# Redesigning a nanobody against a DUF4258 protein

The target is a DUF4258 domain-containing protein from the Parcubacteria group.

Target sequence: MFFKYPQNDQRFIWTRHAIEKMKYYGLSEQKLRKLFYKHKREEEGIAPATIAIMNTVGSSKRPTEIWLMYQLTKDQKVKIITAWRYPGVSKKQEIPIPDDIMLTLQK

Starting nanobody, numbered sequentially along the chain: QVQLQESGGGLVQPGGSLRLSCAASGSTSSIIIEGWYRQPPGKQREWVATISWGGVKVYADSVKGRFAISRDNAKNTVYLQMNDLKPEDTAVYYCNAFLPDDLSWGQGTQVTVSS

The predicted pose of the binder on its target:
């Protein structure tokens, strides 16, 4: 399957880890940019100085969430730390982080 | 499209407090994230604190526990409450707004912490 690699610009920086997870979870640059500008929920991220944001996708019968965690750089760029899909509905103040992402962030 | 005006800076002794204000005008409904940055004398600008659209607040390690960012949506104003000020907090403080098509900065307000 074709995966279009995201490009850093004046607004967004895409980390290598984030790109790997975008490829793994099937999350396009366009989808994550839309998520950043319009999202349903925000939570304090689990890594220092990060914010986690989400939107719901899928149907009411099979709800899925898409998640993105970012931090701001000293130059006001949005640095995308990681992204994932969650097959379910998370509760307020819950960040449903997959184990593989959690282990990477703890390193 | 958004104009930002900082106020509240000044000269203060170590251990003192100041509250900075950042009043926003114009197309303020377009703002996604607001924050405070500072530029110490002779150094590069550095990030201080961020408040998101939904009210999530994050801070640089150097100010966590001493500074508090807050937002009054009715007044379109973001505040930075600075407590237990130290000489290393001396800087020009800038507020900033992240918009879809632009980045907006205030003109800055000087904070000087000197014994």
């Amino acid at each position: 399957m074709f995966f279009k690699y995201p490009q850093n610009d004046q607004r967004f920086i895409w980390t290598r880890h984030a790109i790997e997870k975008m490829k793994y979870y099937g999350l396009s640059e366009q989808k994550l940019r839309k998520l950043f500008y319009k999202h349903k929920r925000e939570e304090e991220g689990i890594a220092p100085a990060t914010i986690a944001i989400m939107n719901t996708v899928g149907s009411s019968k099979r709800p899925t969430e898409i998640w993105l965690m970012y931090q701001l750089t000293k130059d006001q760029k949005v640095k995308i730390i990681t992204a994932w899909r969650y097959p379910g509905v998370s509760k307020k103040q819950e960040i449903p982080i997959p184990d593989d992402i959690m282990l990477t962030l703890q390193k | 499209q958004v104009q930002l005006q900082e106020s509240g800076g000044g000269l203060v002794q170590p251990g003192g407090s100041l509250r900075l204000s950042c009043a926003a005008s114009g197309s303020t409904s377009s703002i996604i994230i607001e924050g405070w940055y500072r530029q110490p004398p002779g150094k590069q600008r550095e990030w201080v604190a961020t408040i998101s659209w939904g009210g999530v607040k994050v801070y640089a390690d150097s100010v966590k526990g001493r500074f508090a960012i807050s937002r009054d949506n009715a007044k379109n104003t973001v505040y930075l409450q600075m407590n237990d000020l130290k000489p290393e907090d001396t800087a020009v403080y800038y507020c900033n707004a992240f918009l879809p098509d632009d980045l907006s900065w205030g003109q800055g307000t000087q904070v000087t912490v000197s014994s």

All structures and binding effects described here are computed, not measured.

## The CDR loops and the target's Arg11, Phe36 and Tyr37

The first mutant carries Phe98Tyr and Asp102Thr in the nanobody's CDR3, and computed binding stays about level. Phe98 lies against the target's Arg11, Phe36, Tyr37 and Val78. Tyrosine keeps all of these but Tyr37 and adds a hydrogen bond to Arg11, while binder Asn96 stops packing against target Gln76. Position 102 bonds to Arg11 through its backbone, which threonine does too. The starting design remains the current lead.

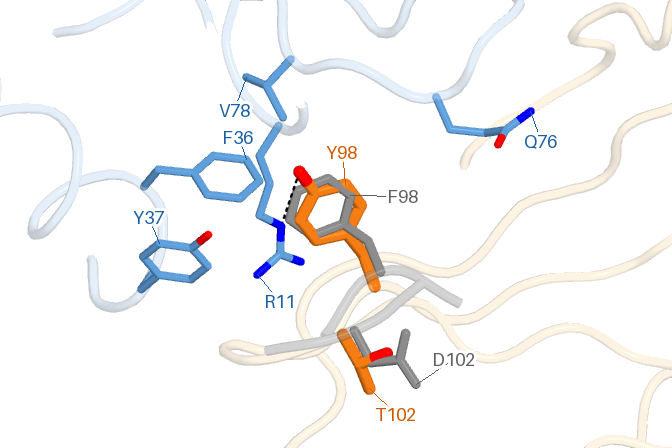
Phe98Tyr and Asp102Thr, with old side chains in gray, new ones in orange, and target Arg11, Phe36, Tyr37, Gln76 and Val78 in blue. These views use one predicted model apiece and draw its polar contacts as dashes; the text goes by what most predictions agree on, which may be fewer bonds.

Gly54Arg in CDR2 and Pro100Met in CDR3 together give a predicted loss. In the lead, the Gly54 backbone bonds to target Glu42, while Pro100 rests on target Tyr37 and makes a backbone hydrogen bond to Arg11. The mutant cannot be placed reliably on the target, so its contacts are unknown. Glycine may allow a backbone shape that arginine resists, but either substitution could be responsible.

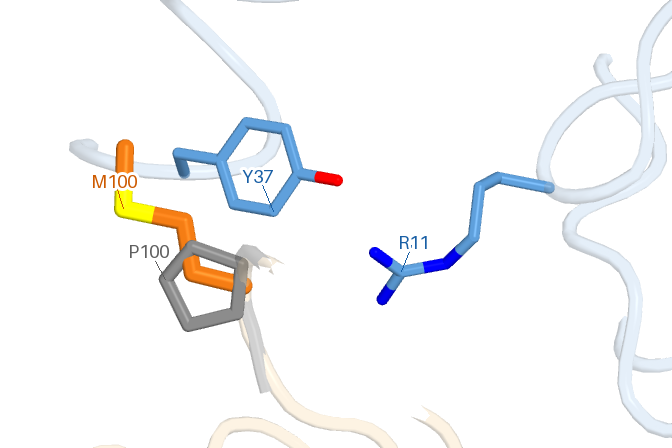
Pro100Met beside target Arg11 and Tyr37.

Pairing Lys57Arg with Pro100Leu is predicted to be harmless, and the lead is unchanged. Lysine and arginine at CDR2 position 57 both just graze target Glu44. Leu100 retains proline's backbone bond to target Arg11 and its packing against the helix residue Tyr37, which suggests that the proline ring is dispensable.

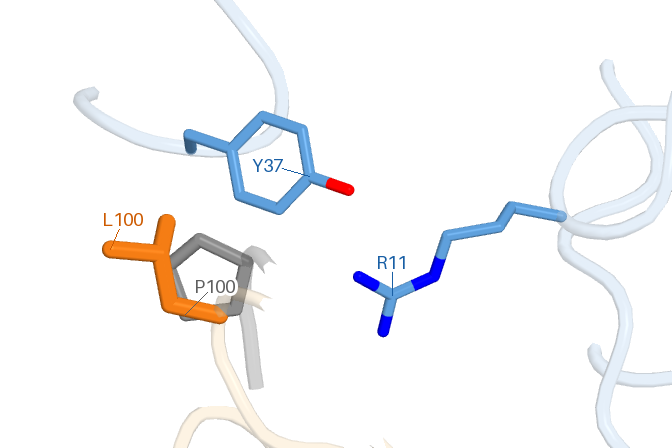
Pro100Leu with target Arg11 and Tyr37.

With Ile33Leu in CDR1 and Trp53Ser in CDR2, computed binding goes up. Leu33 meets the same hydrophobic target residues as isoleucine: Phe36, Tyr70 and Leu72. Position 53 only brushes target Glu42 before and after. Leucine's branching may fit better, or shedding a bulky, little-used tryptophan may help, but the contacts do not explain the gain. Both substitutions enter the current lead.

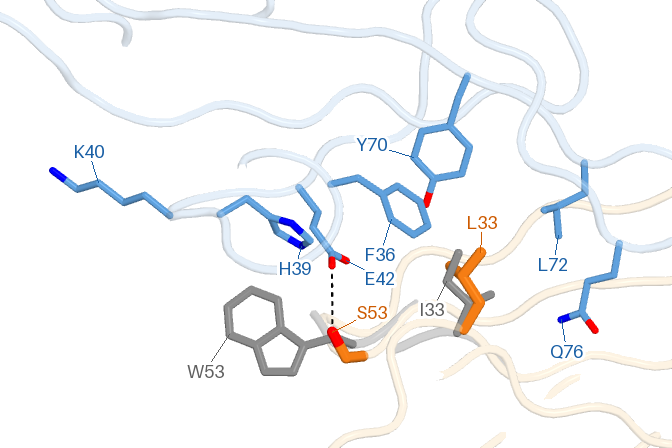
Ile33Leu and Trp53Ser among target residues including Phe36, Glu42, Tyr70 and Leu72.

A mutant with Pro100Ile and Asp102Tyr is inferior by the score. Ile100 preserves the contacts with target Arg11 and Tyr37, whereas Tyr102 loses aspartate's backbone bond to Arg11 and hardly reaches that residue. A large ring at 102 may disturb the loop, although its effect is not separated from that of isoleucine.

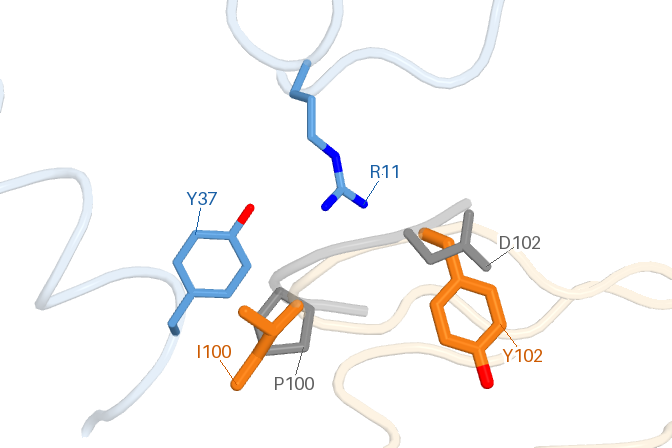
Pro100Ile and Asp102Tyr near target Arg11 and Tyr37.

The combination of Leu33Asn, Pro100Glu and Leu103Met is predicted to be harmful. Asn33 exchanges packing against target Phe36, Tyr70 and Leu72 for a hydrogen bond to Tyr70. Glu100 keeps proline's contacts and adds a backbone bond to target Tyr37, and Met103 settles against target Gln76, which leucine only skims in this lead. New hydrogen bonds therefore do not guarantee a predicted gain. One plausible cost is taking a polar amide out of water and setting it on a hydrophobic patch.

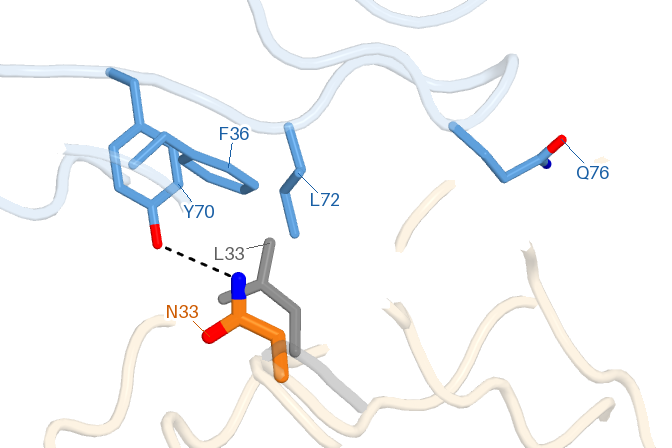
Leu33Asn with target Phe36, Tyr70, Leu72 and Gln76.

Ile32Leu, Pro100Arg and Asp102Gly bring a predicted gain, and all three pass into the current lead. Arg100 maintains the backbone bond to target Arg11 and the packing on target Tyr37, and adds a hydrogen bond to that tyrosine's backbone. Arginine suits such a double role, having a long hydrocarbon stem and a tip that donates hydrogen bonds. Gly102 still bonds to Arg11, now without an acidic side chain. In CDR1, Leu32 stays on target Tyr37, though both it and Leu33 lose their packing with Phe36 in this model. No single substitution can be given the credit.

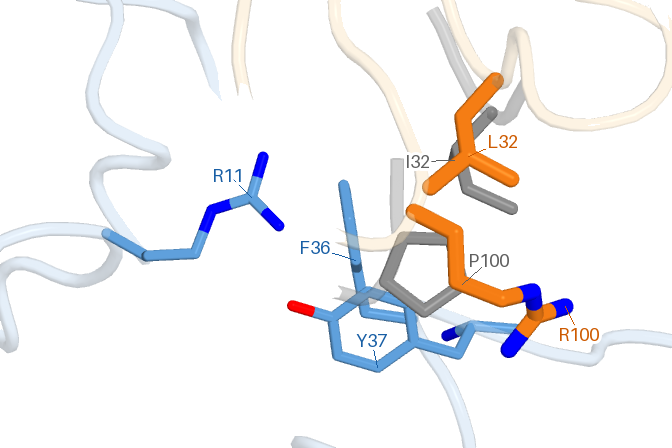
Pro100Arg and Ile32Leu beside target Arg11, Phe36 and Tyr37.

## CDR2 and the target surface from Glu42 to Ile51

When Ser52Arg, Val56Ala and Asp101Pro are combined, computed binding goes down sharply. In the lead, Ser52 hydrogen-bonds to target Glu42, Val56 covers the strand residues Glu42, Glu43, Glu44 and Ile51, and Asp101 scarcely meets Arg11. No trustworthy complex emerges for the mutant. Arginine might seem a natural partner for these glutamates, but it may be too large for serine's place. Alanine also offers less packing surface, and proline could strain CDR3.

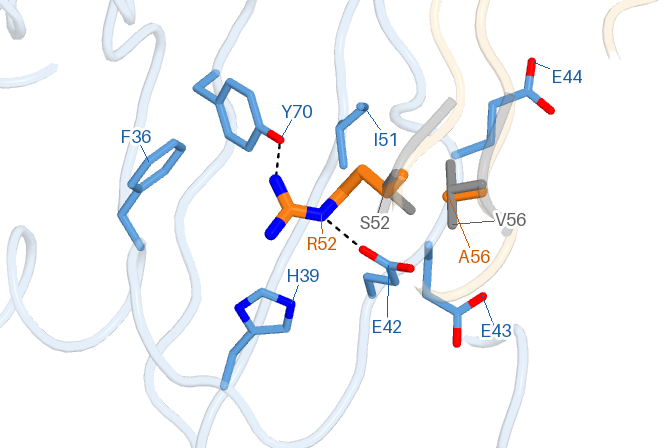
Ser52Arg and Val56Ala with target residues including Glu42, Glu43, Glu44 and Ile51.

Val58Leu alone is superior by the score and joins the current lead. Valine touches target Ala49 and Ile51, and leucine, a carbon longer, also reaches Glu44 and Thr50. This broader coverage probably explains the predicted gain, which comes even though binder Tyr37 stops packing on target Gln76 and Gly102 loses its backbone bond to target Arg11.

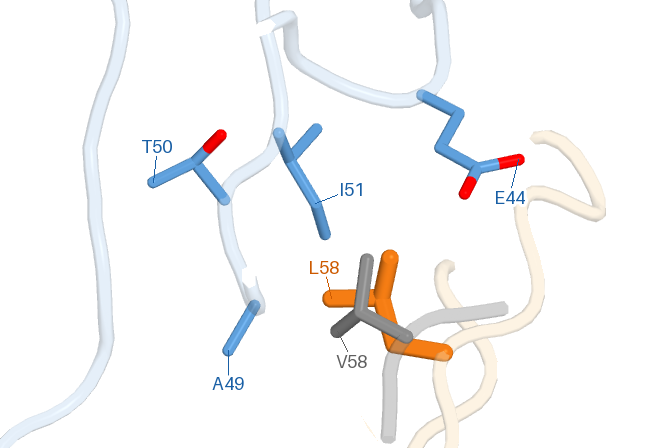
Val58Leu against target Glu44, Ala49, Thr50 and Ile51.

## CDR3 position 98 and the patch around target Leu72

Thr28Val with Phe98Ile leaves computed binding essentially unchanged, so neither is kept. Position 28 in CDR1 has no consistent target contact in either form. In the current lead, Phe98 lies against target Arg11, Phe36, Leu72 and Val78, whereas isoleucine meets Leu72 and Gln76. Nearby, Gly102 regains its backbone bond to Arg11, while Arg100 loses its own, along with its packing on target Tyr37.

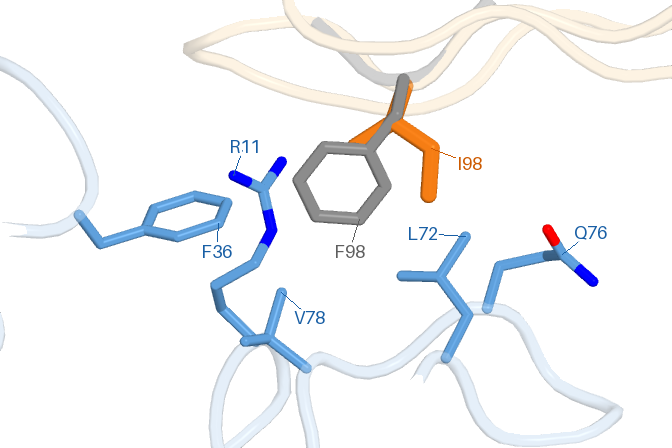
Phe98Ile, from the double mutant, with target Arg11, Phe36, Leu72, Gln76 and Val78.

On its own, Phe98Ile is predicted to be harmless, and the lead keeps phenylalanine. Isoleucine here packs only against target Leu72, and the backbone bond to target Arg11 again passes from Arg100 to Gly102. An aromatic ring thus appears optional if a sizeable hydrophobic side chain takes its place.

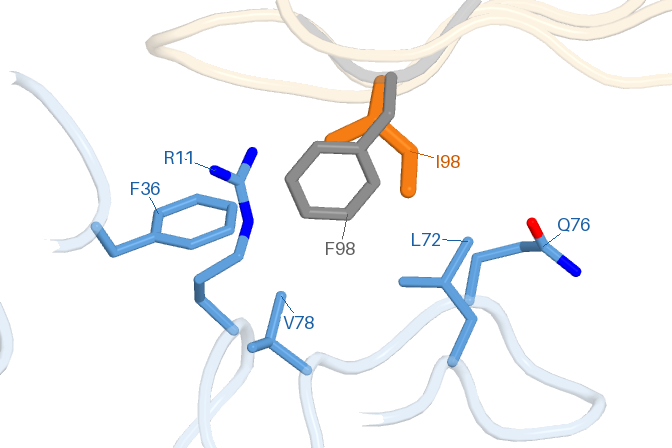
Phe98Ile alone, with target Arg11, Phe36, Leu72, Gln76 and Val78.

Gly54Ser plus Phe98Ser produces a large predicted loss. The mutant's placement is too uncertain to show what becomes of Gly54's backbone bond to target Glu42 or of the packing at 98. Serine is less flexible than glycine and much smaller and more polar than phenylalanine, so both sites could suffer.

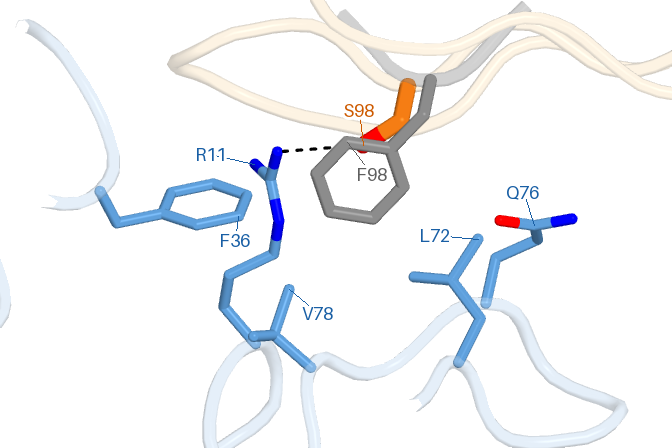
Phe98Ser amid target Arg11, Phe36, Leu72, Gln76 and Val78.

The mutant bearing Ser52Pro and Phe98Ala is far inferior by the score. It too lacks a dependable bound model, leaving only chemical inference. Proline has no hydroxyl to offer target Glu42, and alanine is probably too short to span target Phe36, Leu72 and Val78.

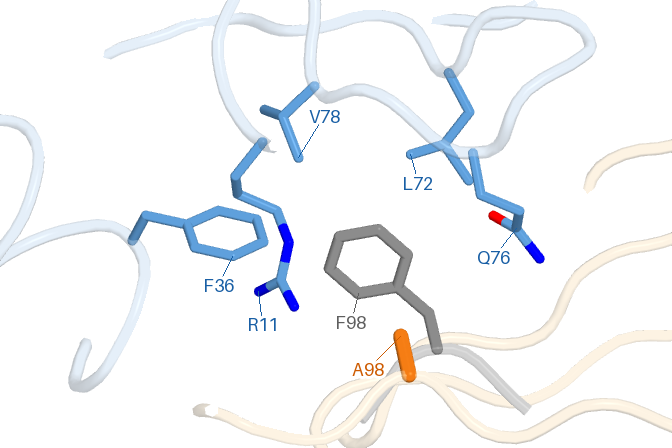
Phe98Ala near target Arg11, Phe36, Leu72, Gln76 and Val78.

With the single substitution Phe98Asn, computed binding goes down. Asparagine hydrogen-bonds to target Arg11 and to the backbone of Gln76, but gives up all the ring's packing. Since tyrosine and isoleucine are tolerated here, the likely requirement is hydrophobic bulk, which these polar bonds do not replace.

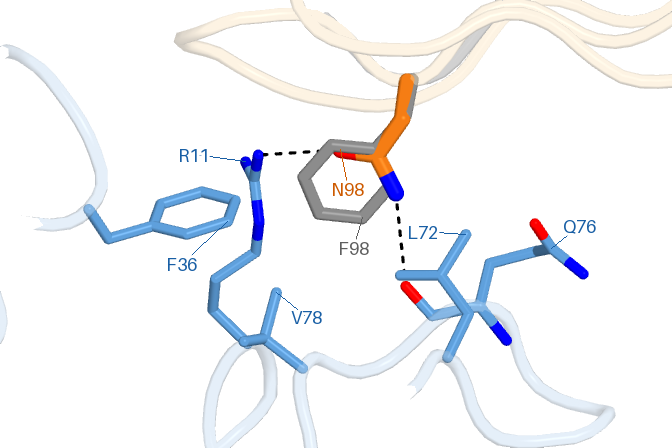
Phe98Asn beside target Arg11, Phe36, Leu72, Gln76 and Val78.

## The binder's leucines at 32, 33, 58 and 103

Leu33Phe is predicted to be very harmful. The lead's Leu33 rests only on target Leu72, while phenylalanine also reaches Phe36, Ile51 and Tyr70. Elsewhere, Phe98 gains packing on target Gln76 and Gly102 bonds to target Arg11, but Leu58 leaves target Thr50. These mostly added contacts do not explain the result. The rigid ring may crowd a space that suits leucine.

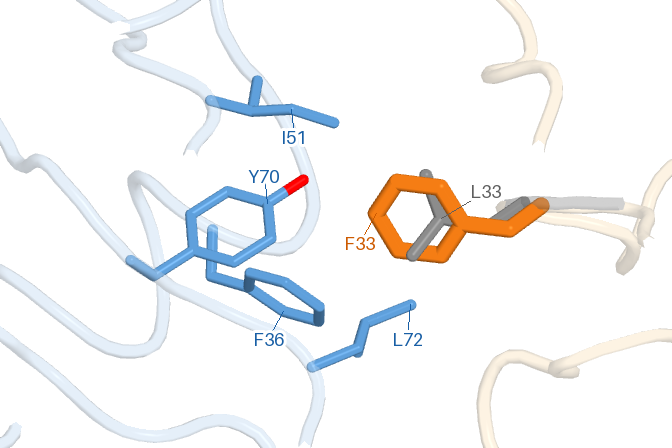
Leu33Phe among target Phe36, Ile51, Tyr70 and Leu72.

Together, Leu32Phe, Leu58Val and Leu103Val cause a large predicted loss. Leu32 touches both target Phe36 and Tyr37 in the current lead, but phenylalanine retains only Tyr37, and Arg100 loses its bond to that residue's backbone. Val58 withdraws from target Glu44 and Thr50. Val103 stays against target Gln76, which Phe98 now also meets. Undoing Val58Leu probably contributes, though the other substitutions may add to the cost.

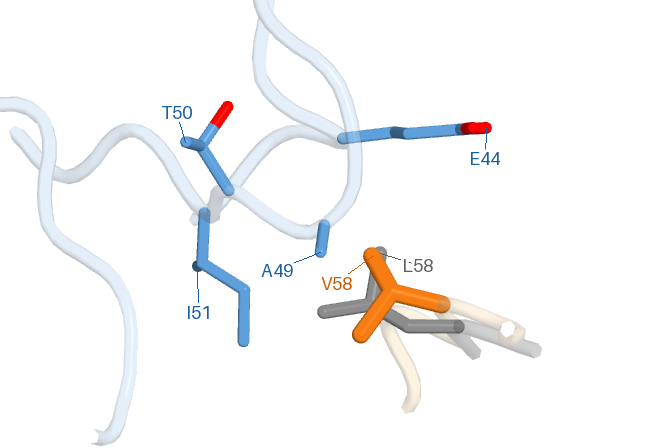
Leu58Val with target Glu44, Ala49, Thr50 and Ile51.

For Leu58Phe, Asn96Asp and Leu103Phe, computed binding goes down steeply. Phe58 keeps target Glu44 and Ile51 but loses the loop residues Ala49 and Thr50. Asp96 bonds to and packs against target Gln76, which asparagine only grazes, and Phe103 remains on Gln76. The binder's framework Tyr37 trades its hydrogen bond to Gln76 for one to the target's Thr73 backbone, and packs against Lys74 and Gln76. Meanwhile, Leu32 leaves target Phe36 and Val56 leaves target Glu43. Such scattered changes suggest that the whole nanobody shifts, perhaps to accommodate the larger rings.

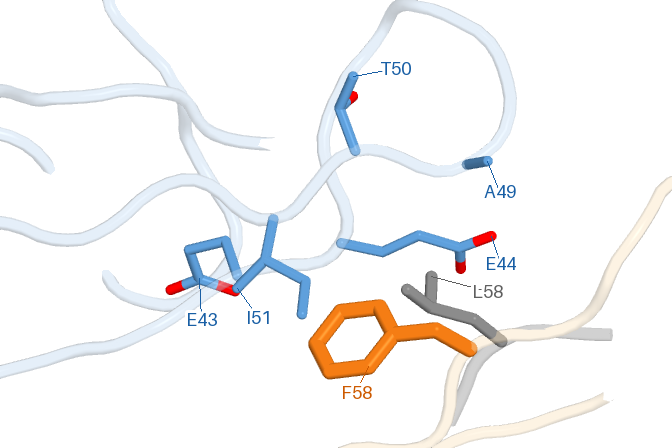
Leu58Phe beside target Glu43, Glu44, Ala49, Thr50 and Ile51.

## The whole interface

The best design is the lead established by Val58Leu, which also carries Ile32Leu, Ile33Leu, Trp53Ser, Pro100Arg and Asp102Gly. Its computed binding is far above that of the start, and its interface is predicted with confidence.

Final sequence: QVQLQESGGGLVQPGGSLRLSCAASGSTSSILLEGWYRQPPGKQREWVATISSGGVKLYADSVKGRFAISRDNAKNTVYLQMNDLKPEDTAVYYCNAFLRDGLSWGQGTQVTVSS

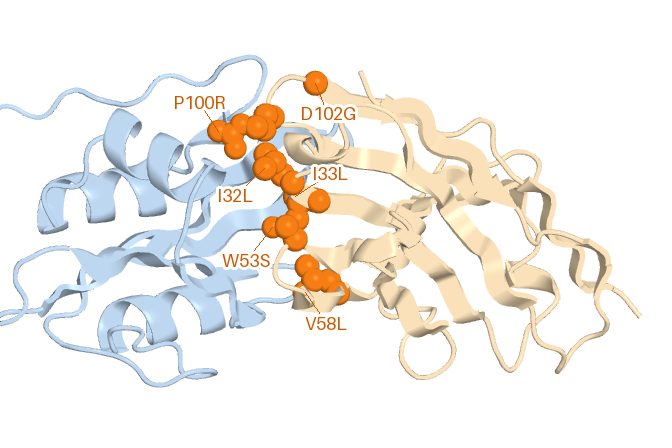
The final complex, with the target pale blue, the binder pale orange and side chains that differ from the start as orange spheres.

The predictions favor hydrophobic side chains of matched size. The clearest cases are leucine at binder position 58, spanning target Glu44, Ala49, Thr50 and Ile51, leucine at 33 against target Leu72, and a substantial hydrophobic residue at 98, where phenylalanine, tyrosine and isoleucine fare similarly. Leu32 and Arg100 on the target's helix around Tyr37 are favored as well, as are small residues at 53 and 102, although all of these are supported only in combination.

The favored design also preserves Ser52 and Gly54 bonding to target Glu42, Val56 lying along that strand, and the backbone at 99 and 100 bonding to target Arg11. Around them, binder Trp47 meets target Ala49, binder Gln44 meets target Lys74, and binder Tyr37, Leu103 and Trp105 meet target Gln76.

The predictions disfavor phenylalanine at 33 and asparagine at 98. With less certainty, because the substitutions come in groups, they also argue against a polar residue at 33, tiny residues at 98, aromatic rings at 32, 58, 102 or 103, and replacing Ser52 or Gly54. On this target, extra contacts or hydrogen bonds appear to be a poor trade for well-fitted hydrophobic packing.